# Antibody variants against a DUF2845 domain-containing protein

The target was a DUF2845 domain-containing protein from Gammaproteobacteria.

Target sequence: MMKTTLLAALLLLASLAQASSTLRCGSELISLGDSAWEVLRKCGEPVNQSQLGLKLQRDEYGLRYDVGVEEWIYGPRNGMYHILRFEGGRLRDIRSERNL

Starting Fv, with the heavy chain (HC) and light chain (LC) each numbered sequentially: VH: EVQLVQSGAEVKKPGESLKISCKGSGYTFTNYFIGWVRQMPGKGLEWMGIISPSESFLRYSPSFQGQVTISADKSITTAYLQWSSLKASDTAMYYCARRPISKDDPYKWLWGQGTLVTVSS VL: DIVMTQTPLSSPVTLGQPASISCRSSQSLVFSESKNLLSWLQQRPGQPPRLLIYEASNRASGVPDRFSGSGAGTDFTLKISRVEAEDVGVYYCMQDRELPVTFGGGTKVEIK

This is the structural model for those sequences.
Amino acid sequence: MMKTTLLAALLLLASLAQASSTLRCGSELISLGDSAWEVLRKCGEPVNQSQLGLKLQRDEYGLRYDVGVEEWIYGPRNGMYHILRFEGGRLRDIRSERNL
Amino acid sequence: EVQLVQSGAEVKKPGESLKISCKGSGYTFTNYFIGWVRQMPGKGLEWMGIISPSESFLRYSPSFQGQVTISADKSITTAYLQWSSLKASDTAMYYCARRPISKDDPYKWLWGQGTLVTVSS
Amino acid sequence: DIVMTQTPLSSPVTLGQPASISCRSSQSLVFSESKNLLSWLQQRPGQPPRLLIYEASNRASGVPDRFSGSGAGTDFTLKISRVEAEDVGVYYCMQDRELPVTFGGGTKVEIK
Repeated sequence: MMKTTLLAALLLLASLAQASSTLRCGSELISLGDSAWEVLRKCGEPVNQSQLGLKLQRDEYGLRYDVGVEEWIYGPRNGMYHILRFEGGRLRDIRSERNL
Repeated sequence: EVQLVQSGAEVKKPGESLKISCKGSGYTFTNYFIGWVRQMPGKGLEWMGIISPSESFLRYSPSFQGQVTISADKSITTAYLQWSSLKASDTAMYYCARRPISKDDPYKWLWGQGTLVTVSS
Repeated sequence: DIVMTQTPLSSPVTLGQPASISCRSSQSLVFSESKNLLSWLQQRPGQPPRLLIYEASNRASGVPDRFSGSGAGTDFTLKISRVEAEDVGVYYCMQDRELPVTFGGGTKVEIK
């Protein structure tokens, strides 16, 4: 009973999203901080793209402004989807998942 | 033959709207970005913005953000540049140009023939 | 924005003599590891721009071999080995390494 529940929990954890600071697209490498233009040119058009709304940010002088948040999905490649989040046109998060 | 064919010359008055077109033919339209470039009389080239044919990627030059609308209709292989209210200072030649989206293709720009827009009272 | 500085502004040339046009970018135009995203355009009087050179050094289809491009990083050169009457016009360098796409100010080539 307990061993089978723990094994099932471990198998479910194997499907969790995996964060990273880089992603390889063929021979190209993208990194957090890259512009959407650079990502698009290295990785091509995503299979899905969503506008997720606005996020409040502050500049170096403390002034508040809104930036757009986008999510791009690539894949599947080797059974993995890659979910990229852009804030203000800059790549801020890379996650990889087997299921969306 | 691979080509970009733009709509004909326009003579307009200030305050009128205008939508000019750029039709791609002889190639797979969805494989190329379309950019728009302004050339004022006797002046150099100014990039206005760029769009993917799916419209999933659209970026304007800061100088043109809010001044024009760029769009595309992939079902008729056509990109558009549009003004809601023309000004005399919009008098210029307008070019569309395409380049490959894929990093694996040669980064060659192909230019349309231009559309002359004249805005005067 | 990447600033493109083009010199000279004007290049009067005797027929059959060479011309050389310089373009300097404020930032590197290298994309990936080896491509320089710098194009050279020719605009003959009354005509649209025409691609001469792409990726800094490759001649576009139908461009005569008297046109050559060289350079990398931030410094680029267009050379015309022997200027012909049909080469009269304005030449632009253009970068699309980053947005906004930016152009040099142009170099007018004319026969003296």

All structures and binding outcomes here were computed, and none was checked by experiment.

## Step 1: LC K35->R

LC K35, in CDR-L1, had no consistent contact with the target. Changing it to arginine was likely a large setback for binding, and the starting design remained the parent. The variant could not be placed reliably on the target. The charge was conserved, and the contacts did not explain the loss.

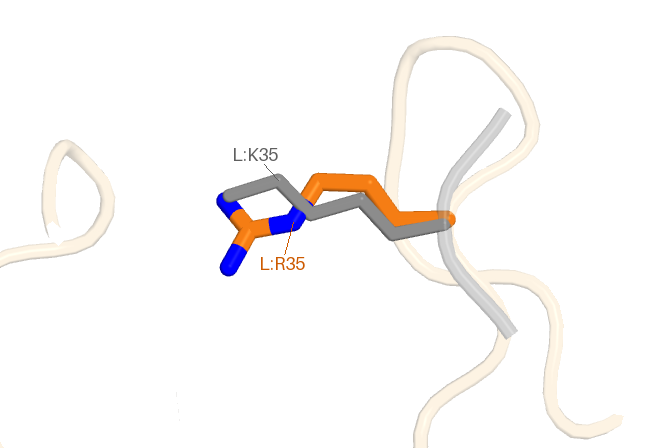
LC K35->R, with the old side chain gray and the new one orange; target residues, blue in close-ups, are too distant to appear here. The close-ups each come from a single predicted structure, whose polar contacts are dashed; the text counts only contacts that most of the models share.

## Step 2: LC D96->L

LC D96, in CDR-L3, made backbone-mediated hydrogen bonds with target W37 and R41. With leucine in its place, the binder was predicted to bind worse, and the change was dropped. No dependable pose emerged. An acidic residue probably suited the surroundings of target R41 better than a hydrophobic one.

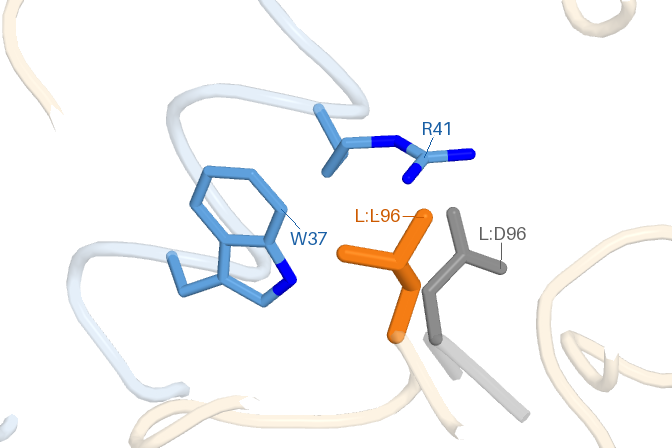
LC D96->L beside target W37 and R41.

## Step 3: LC L99->D

LC L99, in CDR-L3, rested against target W37. Benchmarked against the parent, the aspartate variant ranked far lower for predicted binding and was set aside. Its placement was uncertain, but putting a charge against the indole ring would probably have sacrificed hydrophobic contact and stripped water from the carboxylate.

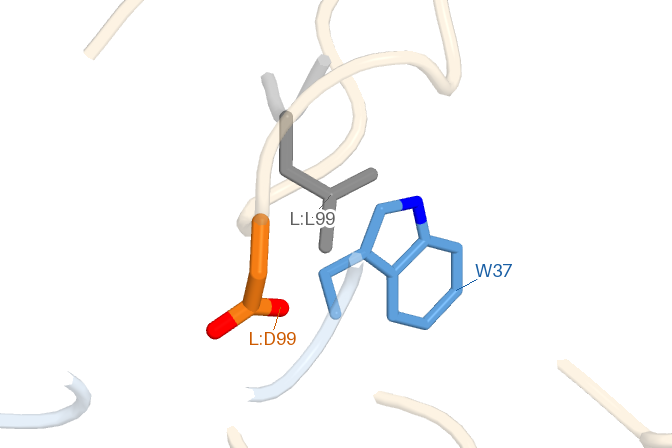
LC L99->D beside target W37.

## Step 4: HC Y107->S

HC Y107, in CDR-H3, only grazed target R41. The serine mutant was predicted to enhance affinity and became the parent. Serine's contact with that arginine was just as marginal, so the contacts did not explain the gain. Removing the bulky ring may have let the loop settle more comfortably.

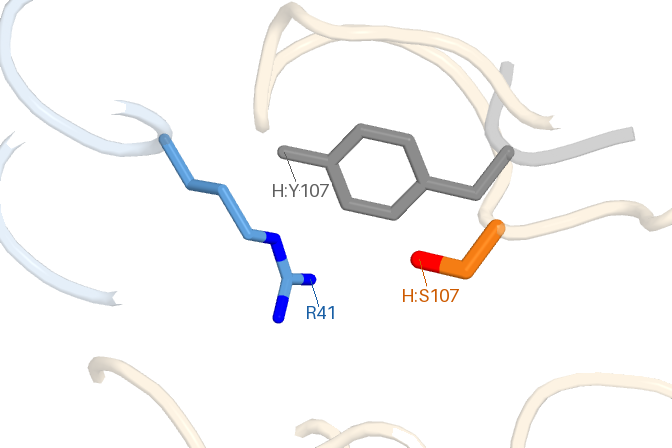
HC Y107->S near target R41.

## Step 5: HC K103->I

HC K103, in CDR-H3, lay against target E28 and R41. Changing it to isoleucine was a predicted improvement and was carried forward.

Isoleucine kept both contacts and added a backbone-to-backbone hydrogen bond with target R41. Target E45 gained a hydrogen bond from HC S52 and packing from HC I101, although HC D104 came close to the like-charged target E28. Removing a positive charge beside the arginine probably let the loop sit closer.

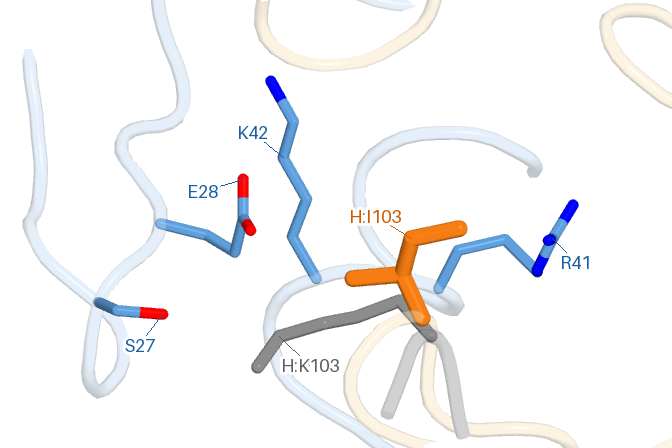
HC K103->I among target S27, E28, R41 and K42.

## Step 6: HC F33->Y

HC F33, in CDR-H1, nestled against target W37, L40 and R41. With tyrosine there, the binder was expected to bind far worse, so the parent stood.

Tyrosine still touched target W37 and L40 but no longer R41. HC I103 lost its packing and backbone bond with that arginine, and HC I101 lost contact with target E45. The added hydroxyl may have crowded a tight site and displaced CDR-H3.

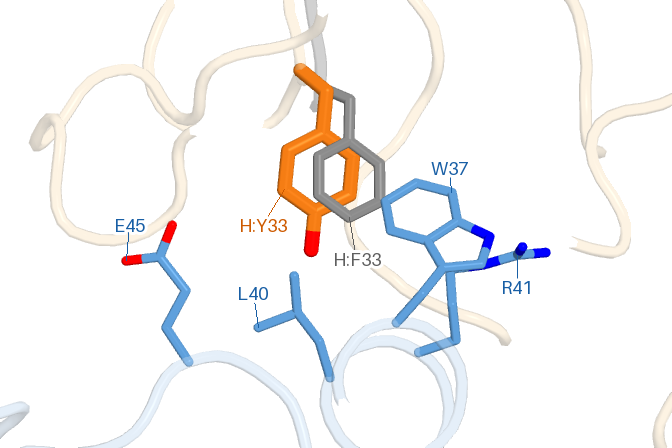
HC F33->Y with target W37, L40, R41 and E45.

## Step 7: LC S32->Y

LC S32, in CDR-L1, formed a hydrogen bond with target E28. Compared with the parent, the tyrosine variant ranked far lower for predicted binding and was discarded. It had no trustworthy pose. Tyrosine also carries a hydroxyl, but its ring probably held that group too far out to preserve the bond.

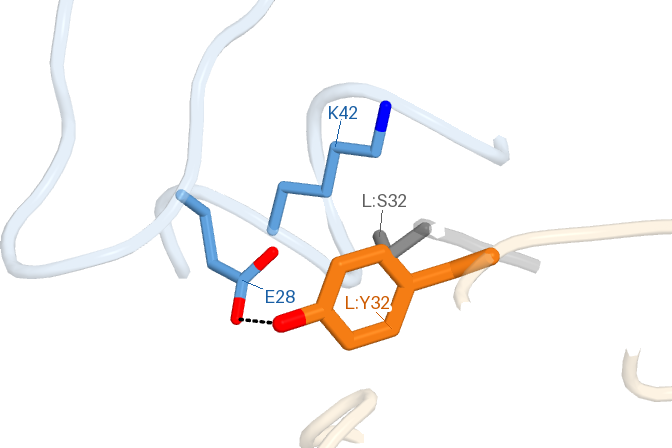
LC S32->Y near target E28 and K42.

## Step 8: LC L99->V

LC L99, still resting against target W37, was shortened to valine. The mutant was classed as neutral for predicted affinity, and leucine stayed. Valine kept the tryptophan contact, while HC S54, S56 and I101 gained contacts with target E45, P46 and L40, respectively, to no net benefit. Alongside the aspartate result, this suggested that hydrophobicity mattered more here than exact size.

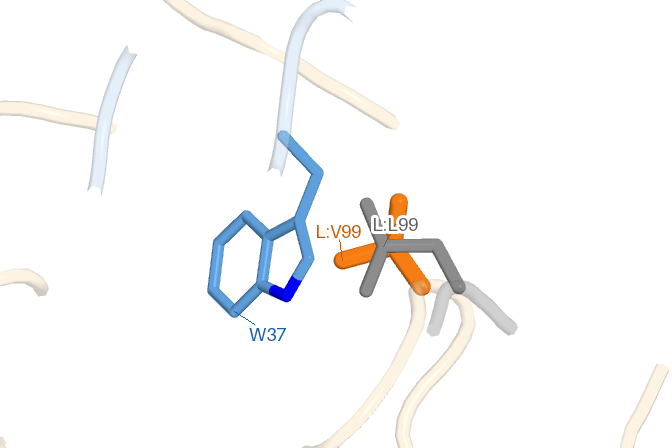
LC L99->V beside target W37.

## Step 9: LC L37->D

LC L37, in CDR-L1, made only glancing contact with target R41. Changing it to aspartate was likely a wash for binding, and the change was not kept. Aspartate formed a salt bridge with the arginine, but HC I103 stopped packing against that residue. HC D104 also moved away from target E28. Lost packing and the cost of desolvation may have cancelled the electrostatic gains.

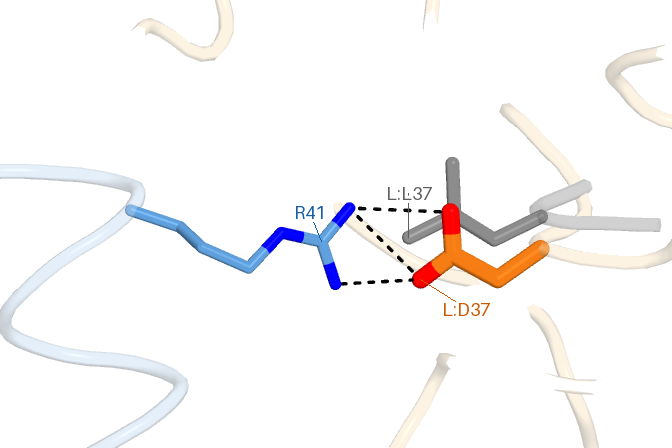
LC L37->D beside target R41.

## Step 10: HC S52->Y

HC S52, in CDR-H2, was hydrogen-bonded to target E45. With tyrosine in place, the modelled binder plausibly bound worse, and serine was retained. Tyrosine both bonded to and packed against the glutamate, and LC E98 gained a salt bridge with target R90. However, HC I101 lost its contact with target E45, suggesting that the ring competed with CDR-H3 for space.

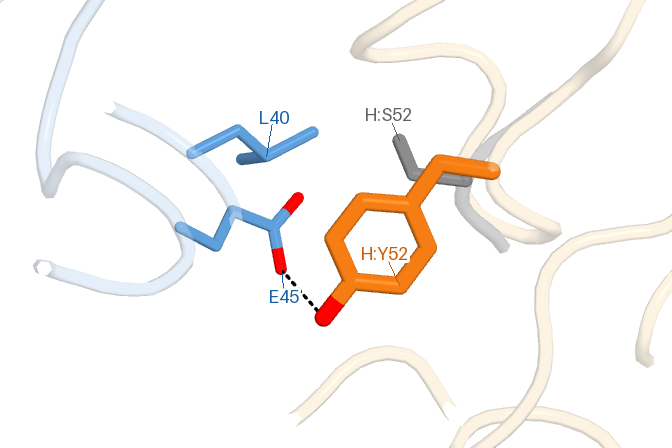
HC S52->Y with target L40 and E45.

## Step 11: LC L37->V

LC L37, at the fringe of target R41, was changed to valine. Benchmarked against the parent, this variant ranked lower for predicted binding and was dropped. Valine also only brushed the arginine, while the hydrogen bond between HC S52 and target E45 disappeared. Since aspartate had been tolerated, branching near the backbone may have been the problem, though the local contacts gave no clear reason.

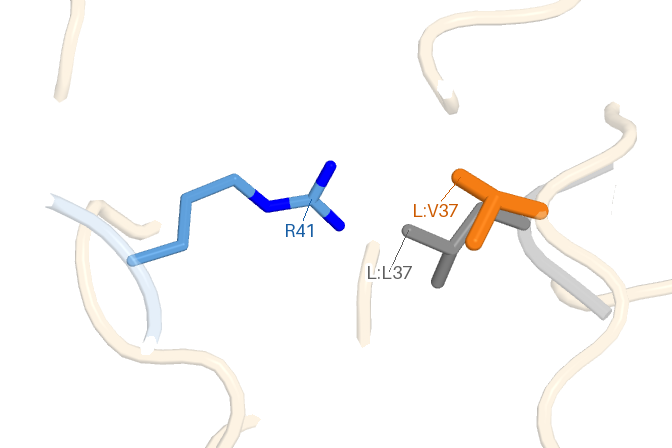
LC L37->V near target R41.

## Step 12: LC F31->R

LC F31, in CDR-L1, lay across target E38 and K42. The arginine mutant was predicted to reduce affinity sharply and was not adopted. Its binding position could not be established. The change probably removed a flat surface for the aliphatic parts of those side chains while bringing positive charge near target R41 and K42.

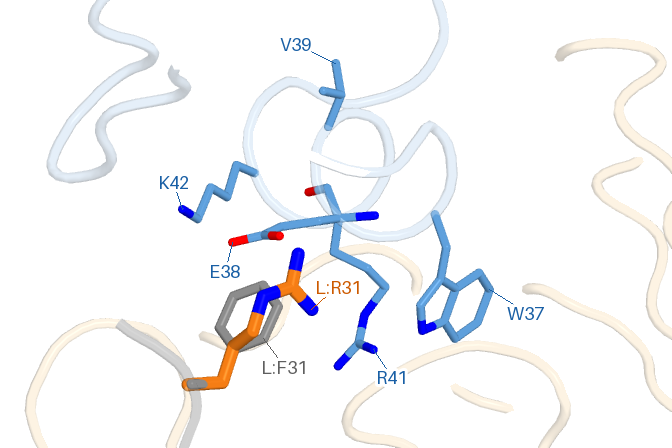
LC F31->R, overlaid on the parent's pose, with target W37, E38, V39, R41 and K42.

## Step 13: HC S52->H and LC R97->Y

HC S52 had a hydrogen bond with target E45, and LC R97, in CDR-L3, had a salt bridge with target E38. Changing them to histidine and tyrosine was likely a large setback for binding, and neither change was kept.

Histidine bonded to and packed against target E45, while HC I101 lost that contact, as in step 10. LC Y97 made a backbone hydrogen bond with target R41, but the salt bridge was gone. Both changes may have hurt, and their shares could not be separated.

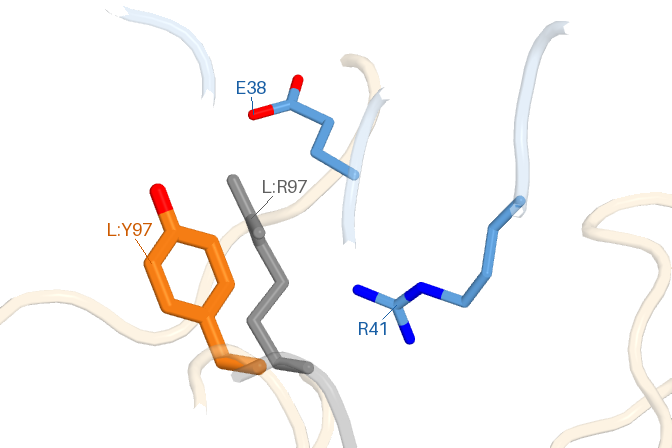
LC R97->Y with target E38 and R41.

## Step 14: HC F33->L and HC R99->T

HC F33 touched target W37, L40 and R41, while HC R99, in CDR-H3, held a positive charge close to target R41. With leucine and threonine in place, the binder was predicted to bind better, and this variant became the parent.

Leucine kept contact with target W37 and L40, and threonine only skimmed R41. HC P100 gained a backbone hydrogen bond to target R41, HC I101 packed against target L40, and HC D104 bonded to target S27. Less repulsion and less bulk may have let CDR-H3 close in, but neither change was tested alone.

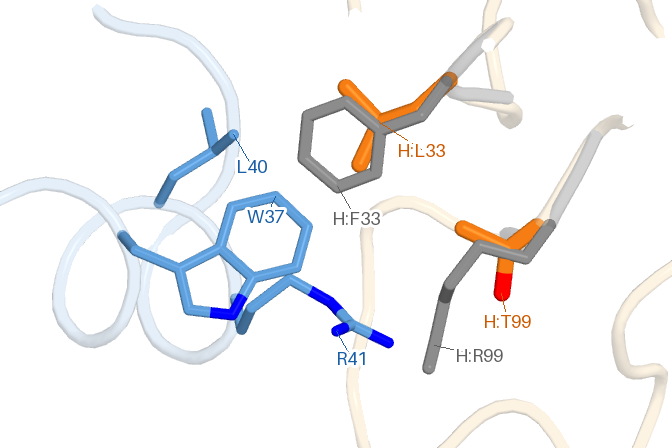
HC F33->L and HC R99->T with target W37, L40 and R41.

## Step 15: HC E55->G

HC E55, in CDR-H2, had marginal contact with target E45. The glycine variant ranked about level with the parent for predicted binding and was not carried forward. Glycine made no lasting contact, suggesting that the side chain here contributed little.

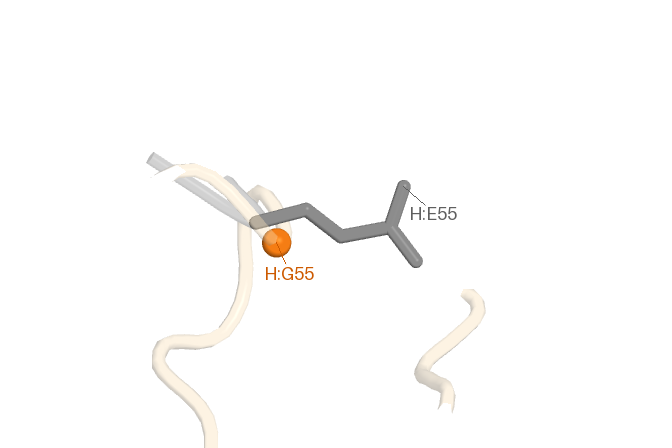
HC E55->G, with no target residue near enough to draw.

## Step 16: HC F57->E and HC S102->N

HC F57, in CDR-H2, covered target A36, W37, L40 and W72, whereas HC S102, in CDR-H3, just reached target R41. The double mutant was predicted to reduce affinity greatly and was discarded. No reliable pose was found. Placing glutamate on a hydrophobic patch seemed the likelier cause, but the pairing left that unresolved.

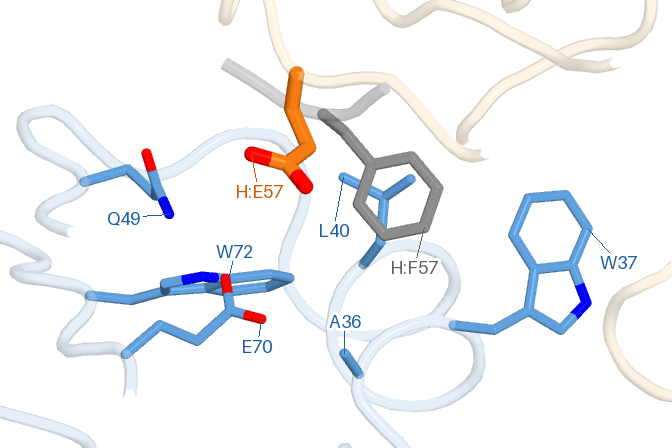
HC F57->E, overlaid on the parent's pose, with target A36, W37, L40, Q49, E70 and W72.

## Step 17: HC S56->N

HC S56, in CDR-H2, hydrogen-bonded to target E45 and leaned against target P46. Changing it to asparagine was predicted to be a wash, so serine stayed. Asparagine traded those contacts for packing against target Q49, apparently an even exchange.

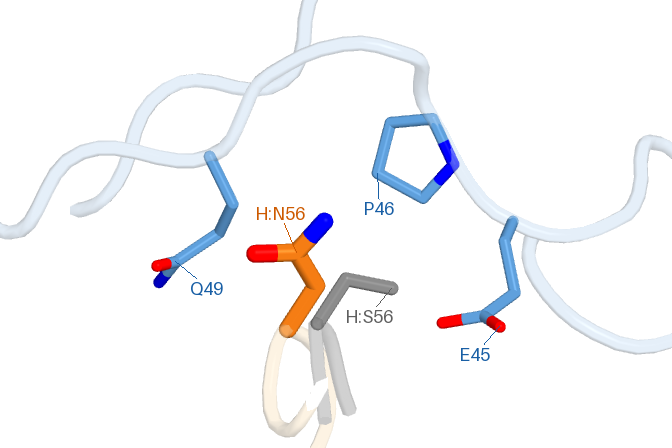
HC S56->N with target E45, P46 and Q49.

## Step 18: HC P100->N

HC P100, in CDR-H3, made a backbone hydrogen bond to target R41. With asparagine in place, the binder was expected to bind about the same, and the parent was retained. The bond persisted, probably because it did not depend on the side chain.

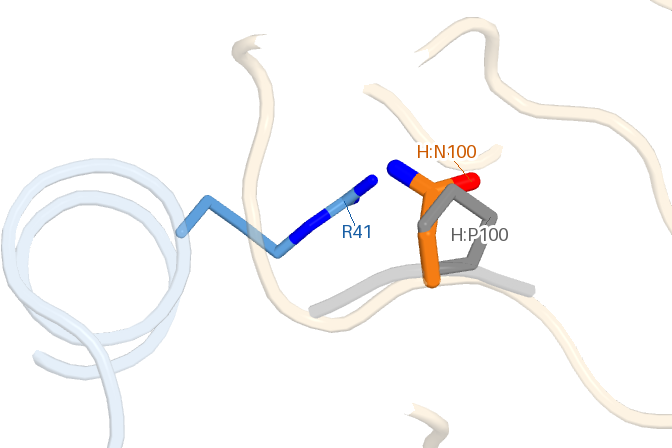
HC P100->N beside target R41.

## The design with HC F33->L, R99->T, K103->I and Y107->S

The best design overall was the variant from step 14. It carried these HC changes with an unchanged LC, had a confidently modelled interface, and ranked far above the start for predicted binding.

Final sequence: VH: EVQLVQSGAEVKKPGESLKISCKGSGYTFTNYLIGWVRQMPGKGLEWMGIISPSESFLRYSPSFQGQVTISADKSITTAYLQWSSLKASDTAMYYCARTPISIDDPSKWLWGQGTLVTVSS VL: DIVMTQTPLSSPVTLGQPASISCRSSQSLVFSESKNLLSWLQQRPGQPPRLLIYEASNRASGVPDRFSGSGAGTDFTLKISRVEAEDVGVYYCMQDRELPVTFGGGTKVEIK

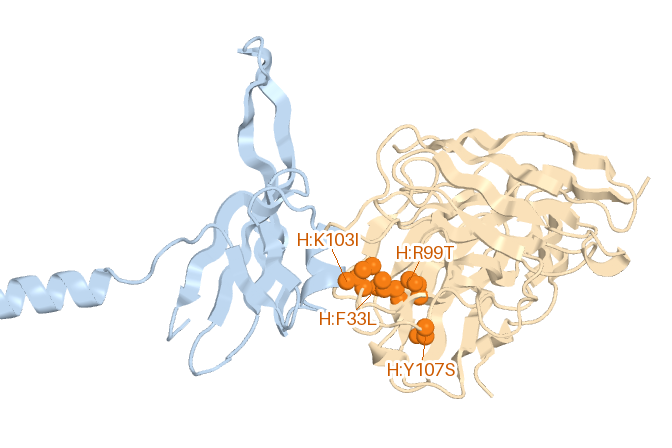
The whole final complex, with the target pale blue, the binder pale orange and side chains that differ from the start as orange spheres.

## What the predictions favored

The predictions favored hydrophobic cover for the target helix around W37 and L40, supplied by HC L33, I50, F57 and I101 and by leucine or valine at LC 99. The ring of LC F31 covered target E38 and K42. Around target R41, they favored an uncharged stretch of CDR-H3, with HC T99 and I103 and backbone hydrogen bonds from HC 100, 101 and 103, plus serine at HC 107 and the acidic LC D96.

The target's glutamates were met by arginines or small hydroxyl side chains: E38 by LC R97, E70 by HC R59, E28 by LC S32, and E45 by HC S52, S54 and S56. HC 55, 56 and 100 tolerated the changes tried.

The predictions disfavored charge in place of hydrophobic contacts, extra positive charge near target R41, and tyrosine at HC 33, HC 52 or LC 32. Even the conservative LC K35->R and LC L37->V weakened predicted binding, so having little contact with the target did not make a position safe to change.